Researcher: The target is GldH, a gliding motility lipoprotein from Porphyromonas sp., and the binder is a nanobody.

Target sequence: MTFLSACQFLGSSATSWTMIEVDAQTFAQGKKISELILVEQGHRSYKIDLLVLHNNDTEQMSAKLDLAVESIQGKEIYHTTVPIVFAEKPGLWQKFGLVSHEVNVRLANPIYIDNPGLYRFSFAQSKAKGIQGITLIGFKLQE

Starting nanobody: QVQLQESGGGLVQAGGSLRLSCAASGNTSGINIRGWYRQAPGKEREFVAAITRNGRTAYADSVKGRFTISRDNAKNTVYLQMNSLKPEDTAVYYCASDFPDYWGQGTQVTVSS

The two are predicted to dock like this:
Amino acid sequence: MTFLSACQFLGSSATSWTMIEVDAQTFAQGKKISELILVEQGHRSYKIDLLVLHNNDTEQMSAKLDLAVESIQGKEIYHTTVPIVFAEKPGLWQKFGLVSHEVNVRLANPIYIDNPGLYRFSFAQSKAKGIQGITLIGFKLQE
Amino acid sequence: QVQLQESGGGLVQAGGSLRLSCAASGNTSGINIRGWYRQAPGKEREFVAAITRNGRTAYADSVKGRFTISRDNAKNTVYLQMNSLKPEDTAVYYCASDFPDYWGQGTQVTVSS
């Protein structure tokens, strides 16, 4: 059994977990959330690990998150849609007495970052297809 | 909001040194990263150096070994010590922070041969 310890990162390094608390209601309505991080080394590709926490208000079997990455100068360098698959039927997780549930995803496509610097990672759901109950998004870049 | 003010630019001979300052004012409690970018005429703005709240640093390849970024938390100020300056370092230097998404007004650095 794997569970995430609540780790508070200052969002200062790309190779550490960055955790963003999410207002589930506005995020379900399509509000974009973002965090600016420092990428210390360029000329390389990074794998992206994603962690999503959701509560019992989530009724769907899956979700899709849009991830966009842009430099602080405003140039988008990466964009993808991340499928999130929840473990069981909606409602079954309540029978185990848990109120917060985690999903871990390794993104299929790595990100190439040519220059070190500041990069903004932004997450959103479709306004028409957003789901309720997402309360935290974490991400980490891995060489 | 946060305001960033650069200072310390000027004219210097090649091989010389300058120290740039970036003072932050306003509600600065949310700033975790501050950095320096620069823009030469006709070129895109490029990364120079950054420092995080916990002291991690990053440098563009072109300035490693010559430039040093540091901070004074009591003054809410980040410094860029620029040594061994070259004519290609001539640019307007901008301070940036991770919150808000803000550029300072810039300070001109001119390195003569």

Where is the site?

Modeller: It covers target strands carrying Leu36, Ile37, Leu38 and Leu118, with Glu40, Ile72 and Gln73 in adjoining loops. Numbering is sequential along each chain, not an antibody scheme. All structures and binding effects here are predictions, presumably sensible but unmeasured.

Researcher: What does tyrosine in place of each of Ala50, Thr52 and Thr57 do in the nanobody's CDR2?

Modeller: The modelled interaction gets much weaker. In the parent, the best design so far, Ala50 and Thr52 rest against target Leu38. With the tyrosines, no reliable pose emerges. The rings may crowd a close fit, but no single mutation can be blamed.

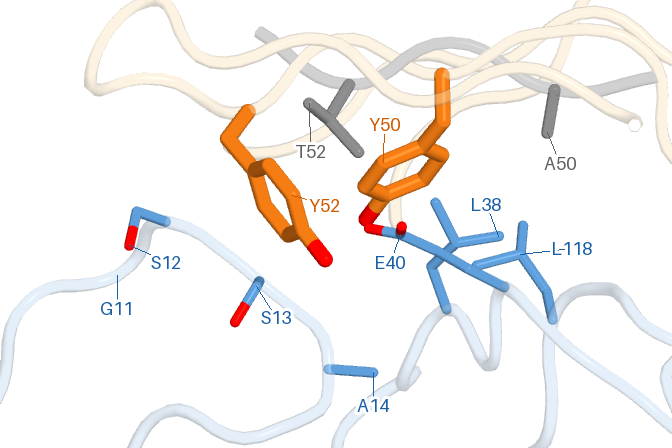
Tyrosine in place of Ala50 and Thr52 near target Ser12 and Leu38, with old side chains gray, new ones orange and target residues blue. Here and below, any dashes link polar atoms that lie close in one sampled model; the discussion ignores those that don't recur across predictions.

Researcher: And in CDR3, serine in place of Asp98 with glutamate in place of Asp101?

Modeller: That is expected to hurt badly. The parent's Asp98 lies against target Leu36, and its Asp101 forms a salt bridge with target Arg120. Glutamate keeps the charge but adds length, which might misalign that pair. The design cannot be placed with confidence, so its contacts are unknown.

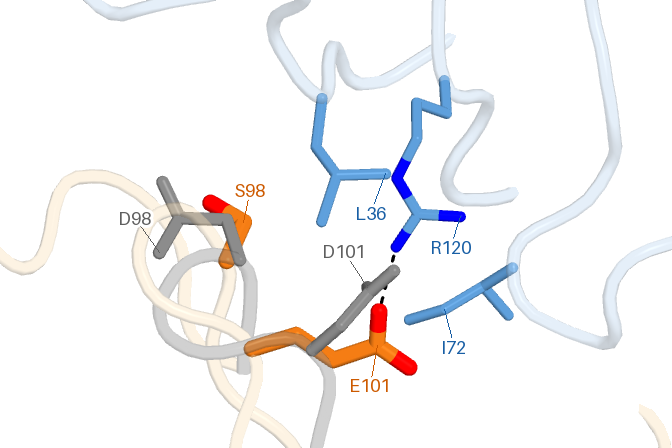
Serine in place of Asp98 and glutamate in place of Asp101, with target Leu36 and Arg120.

Researcher: What about tyrosine in place of Ile33 in CDR1, and methionine in place of Tyr59 in CDR2?

Modeller: The modelled interface deteriorates. Ile33 touches target Ser12, Ile37, Leu38 and Leu118. Tyrosine gives up the first two while hydrogen bonding to the backbone of target Leu36. The binder's framework Tyr37 also loses its hydrogen bond to the target's Leu118 backbone, and these losses may outweigh the gain. Binder position 59 only grazes target Pro116 either way.

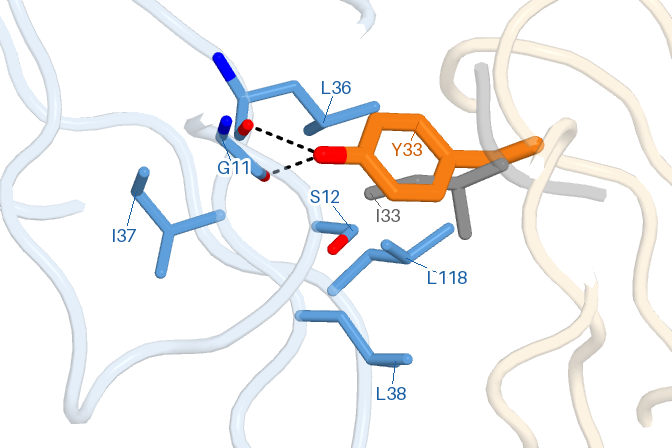
Tyrosine in place of Ile33, with target Leu36, Ile37, Leu38 and Leu118.

Researcher: Leucine in place of Ile33, arginine in place of Thr52 and asparagine in place of Arg56?

Modeller: The modelled interaction weakens sharply, leaving no dependable pose. The parent's Arg56, in CDR2, forms a salt bridge with target Glu40, which neutral asparagine cannot do. That is a plausible cause, though the other mutations also alter residues touching target Leu38.

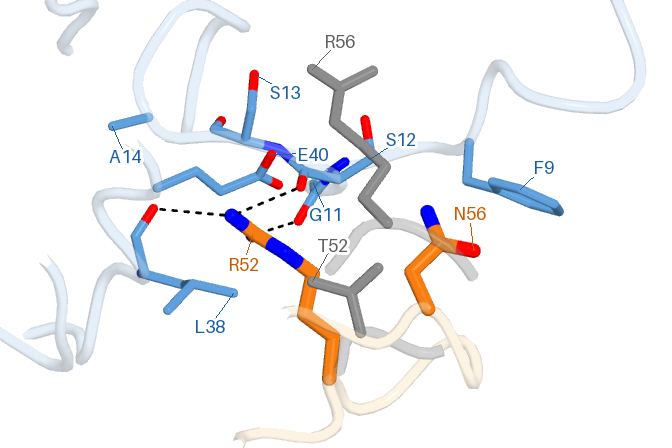
Arginine in place of Thr52 and asparagine in place of Arg56, with target Leu38 and Glu40.

Researcher: How about phenylalanine in place of Ile33 and glutamate in place of Thr52?

Modeller: The modelled interface improves, and this design becomes the parent. Phe33 meets target Leu36, Leu38 and Leu118, suitably nonpolar partners, while Glu52 loses threonine's contacts with target Ser12 and Leu38. The pose shifts, bringing binder Asp61 onto target Pro116 and binder Phe99 onto target Ile72, although binder Tyr37 loses its hydrogen bond. The benefit may come from the ring or the repositioning.

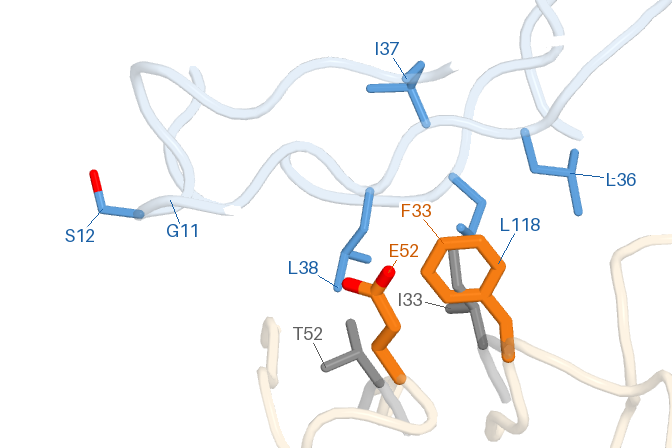
Phenylalanine in place of Ile33 and glutamate in place of Thr52, with target Leu36, Leu38 and Leu118.

Researcher: Isoleucine in place of Thr57, and valine in place of Ala96 in CDR3?

Modeller: The modelled interaction gets stronger, so both carry forward. Ala96 has no consistent contact, whereas the larger valine reaches target Ile72, a natural hydrophobic pairing. Binder position 57 still only brushes the target. As the pose adjusts, binder Phe33 gains target Ile37 and binder Tyr37 recovers its hydrogen bond, while the recent contacts of binder Asp61 and Phe99 go. Valine offers the more visible explanation, but its effect is not isolated.

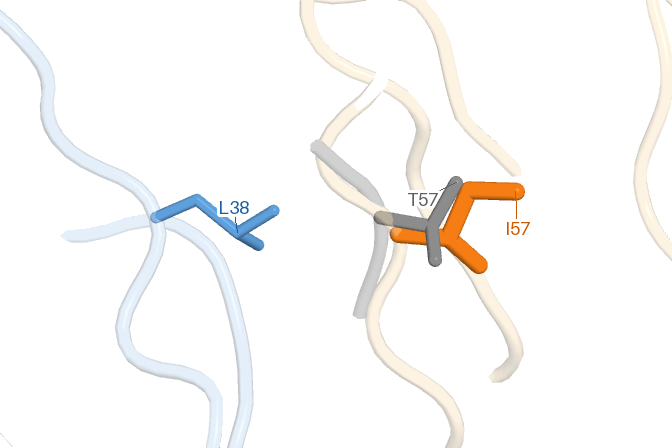
Isoleucine in place of Thr57, with target Leu38.

Researcher: What follows from glycine in place of Arg56 and phenylalanine in place of Asp98?

Modeller: The pair is expected to hurt greatly, and no trustworthy pose remains. Glycine removes the side chain that pairs with target Glu40. Phenylalanine might seem attractive, since binder Asp98 touches target Leu36 and sits near the like-charged target Glu35, but any benefit fails to show here.

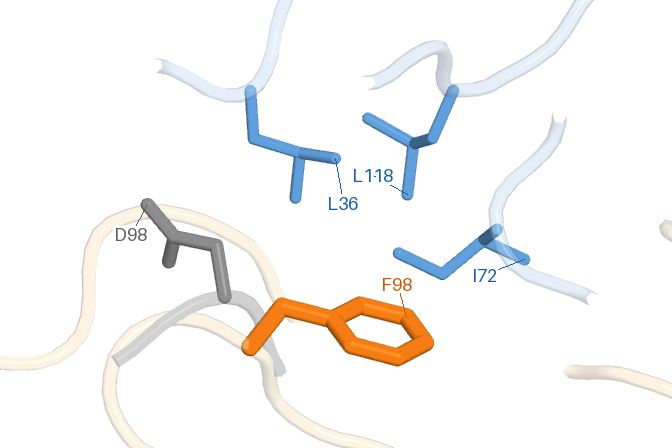
Phenylalanine in place of Asp98, with target Leu36, Ile72 and Leu118.

Researcher: Glycine in place of Ala58 in CDR2, with lysine in place of Asp98?

Modeller: The modelled interface deteriorates markedly. Ala58 nestles against target Leu38 and Glu40, which glycine hardly reaches in the shifted pose. Lys98 offers target Glu35 an opposite charge, yet only skims it and target Leu36. Lost packing at both positions may explain the result.

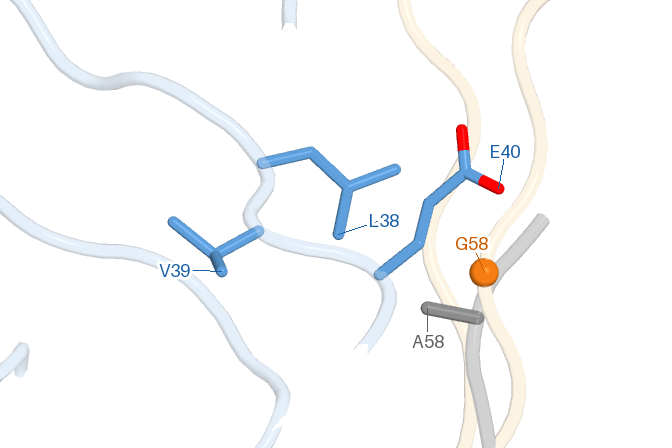
Glycine in place of Ala58, with target Leu38, Val39 and Glu40.

Researcher: Leucine in place of Ala50 and glutamine in place of Arg56?

Modeller: The modelled interaction becomes far weaker, with no convincing placement. The parent's Ala50 fits against target Leu38 and Leu118, where leucine may be too bulky. Glutamine can hydrogen bond but lacks the charge to pair with target Glu40.

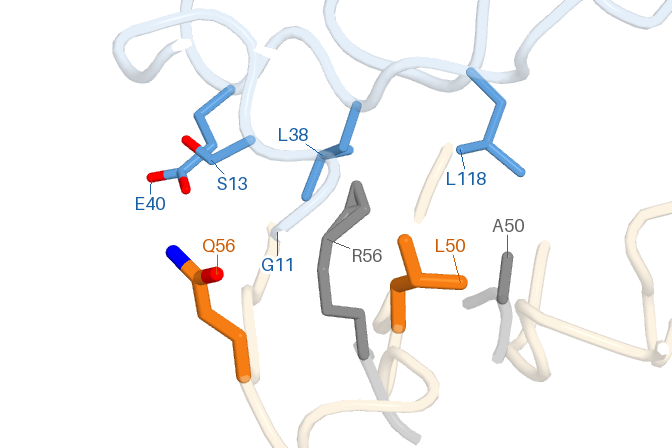
Leucine in place of Ala50 and glutamine in place of Arg56, with target Leu38, Glu40 and Leu118.

Researcher: What of isoleucine in place of Phe33, threonine in place of Glu52 and, in CDR3, valine in place of Phe99?

Modeller: Together they are expected to help, giving a new parent. The first two restore starting residues: Ile33 touches target Ile37, Leu38 and Leu118, and Thr52 regains target Leu38. Target Leu36 loses the binder's Phe33 but gains its Tyr102, and binder Val96 reaches target Leu118. Neither residue at binder position 99 holds a steady contact, so any effect there is presumably indirect.

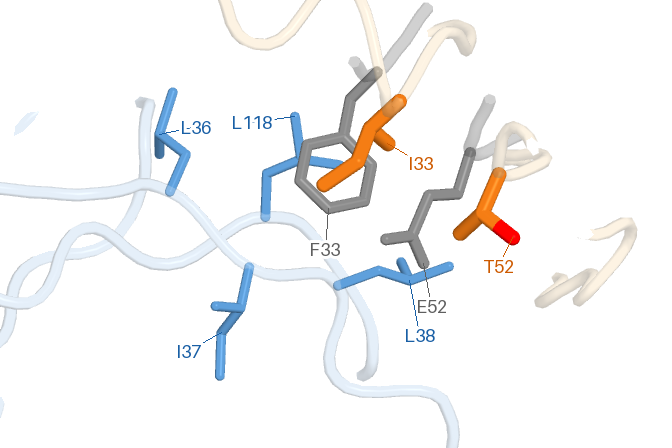
Isoleucine in place of Phe33 and threonine in place of Glu52, with target Leu36, Ile37, Leu38 and Leu118.

Researcher: Asparagine in place of Ile33, lysine in place of Arg56 and threonine in place of Ile57?

Modeller: The modelled interaction gets weaker. Asn33 hydrogen bonds to the target's Leu36 backbone but lets go of target Ile37 and Leu38. Lys56 preserves the salt bridge, and Thr57 stays marginal. The likeliest cost is a polar side chain on a nonpolar patch.

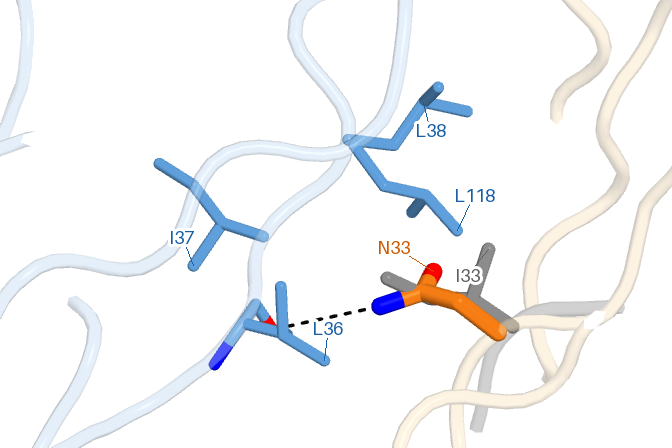
Asparagine in place of Ile33, with target Leu36, Ile37, Leu38 and Leu118.

Researcher: Aspartate in place of Ala58 and tryptophan in place of Tyr59?

Modeller: The modelled interface deteriorates severely, and the pose is uncertain. Aspartate would put a negative charge where alanine touches target Leu38 and Glu40, probably repelling the latter. Tryptophan adds bulk where tyrosine scarcely meets target Pro116, and may contribute.

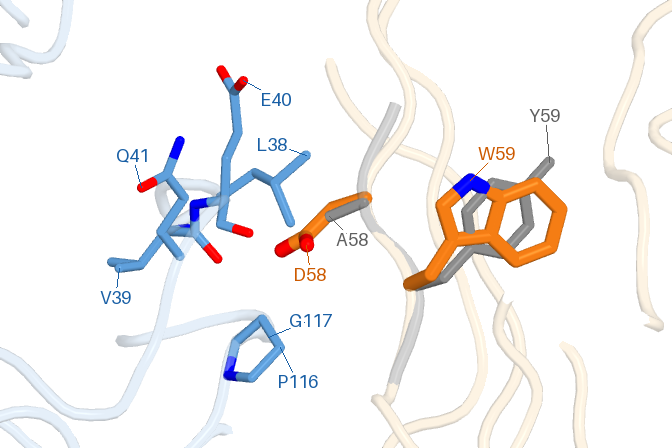
Aspartate in place of Ala58 and tryptophan in place of Tyr59, overlaid on the parent's pose, with target Leu38, Glu40 and Pro116.

Researcher: And lysine in place of Arg56 with histidine in place of Ala58?

Modeller: These are expected to hurt a great deal. Locally things look reasonable: Lys56 keeps the salt bridge to target Glu40, and His58 adds a hydrogen bond to that residue's backbone. But the pose moves, and binder Ile33 comes off target Ile37, Leu38 and Leu118. Even a new salt bridge from binder Arg53 to target Glu35 apparently cannot compensate.

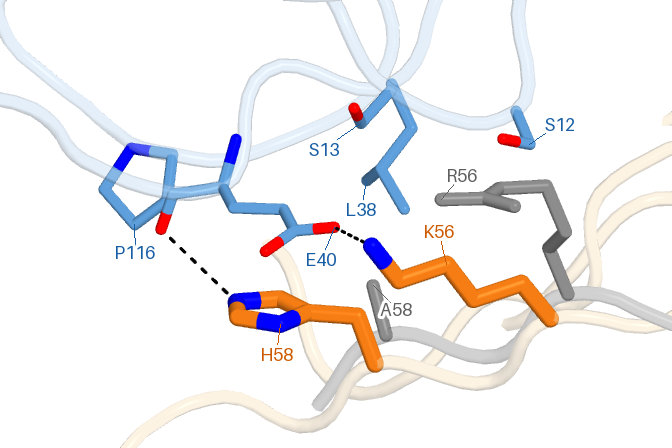
Lysine in place of Arg56 and histidine in place of Ala58, with the parent overlaid on the new pose beside target Leu38 and Glu40.

Researcher: Isoleucine in place of Thr52, phenylalanine in place of Tyr59 and threonine in place of Asp98?

Modeller: A much weaker modelled interaction results. Ile52 keeps target Leu38 and adds target Ser13, Phe59 stays peripheral, and Thr98 largely loses aspartate's contact with target Leu36. That loss may matter, but the contacts do not explain so large a drop.

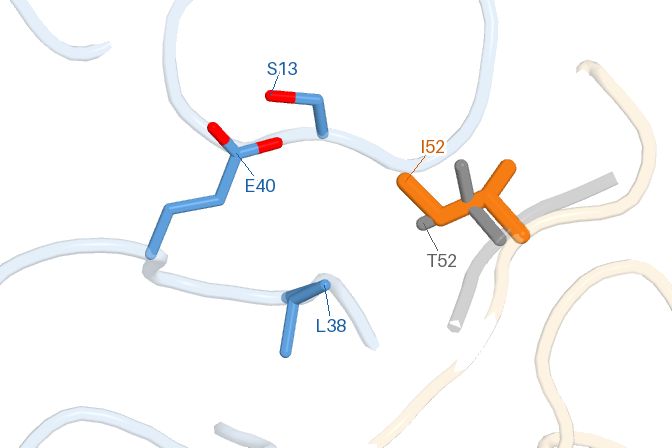
Isoleucine in place of Thr52, with target Ser13, Leu38 and Glu40.

Researcher: Phenylalanine in place of Ile33, with asparagine in place of Tyr102 in CDR3?

Modeller: The modelled interface deteriorates greatly. Phe33 trades target Leu38 for Leu36, and Asn102 loses tyrosine's contact with target Leu36, although binder Asp101 regains its salt bridge. Since Phe33 also appears in an improved design, losing Tyr102 is the stronger suspect, but the surroundings differ.

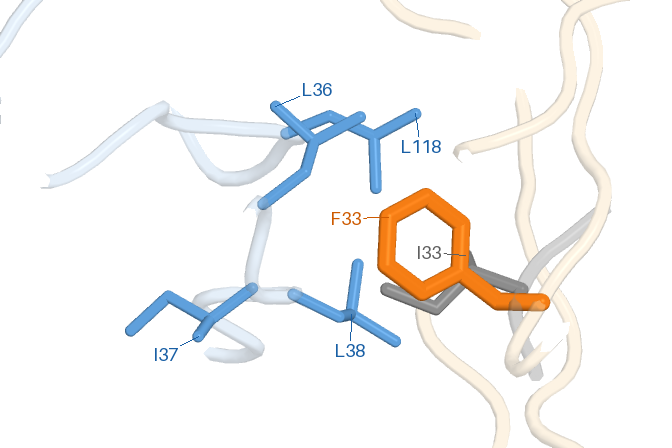
Phenylalanine in place of Ile33, with target Leu36, Ile37, Leu38 and Leu118.

Researcher: Which design is best overall?

Modeller: The one with isoleucine in place of Thr57, valine in place of Ala96 and valine in place of Phe99. Its modelled interaction is far stronger than the starting nanobody's, and its interface is confidently predicted.

Its sequence: QVQLQESGGGLVQAGGSLRLSCAASGNTSGINIRGWYRQAPGKEREFVAAITRNGRIAYADSVKGRFTISRDNAKNTVYLQMNSLKPEDTAVYYCVSDVPDYWGQGTQVTVSS

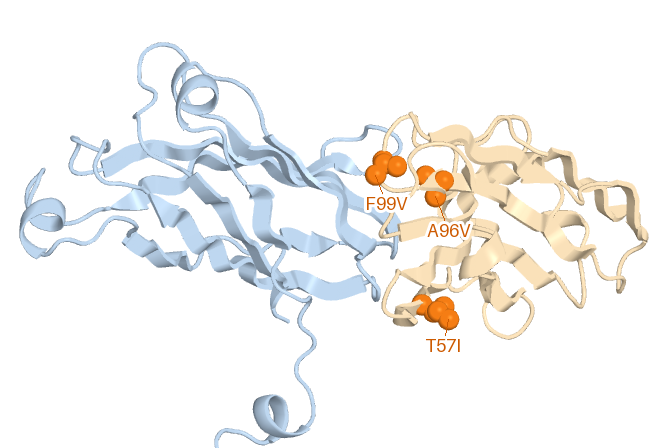
The whole final complex, with the target pale blue, the binder pale orange and side chains that differ from the start as orange spheres.

Researcher: What does this target want from a binder?

Modeller: The predictions favor nonpolar cover for its strands: binder Ile33 on target Ile37, Leu38 and Leu118, binder Val96 on target Leu118, and binder Tyr102 on target Leu36. Aromatic framework residues complete the contact, with binder Phe47 on target Leu38 and Pro116, and binder Tyr37 and Trp103 on target Ile72. In CDR2, they favor small Ala50, Thr52 and Ala58 around target Leu38, and positive Arg56 facing target Glu40.

They disfavor polar groups at binder position 33, bulk at 50, a neutral residue at 56, and replacing Ala58, Tyr102 or even Asp98, despite its acidic neighbor. Each caution rests on combined mutations, but together they suggest that an extra hydrogen bond or salt bridge seldom repays lost packing here.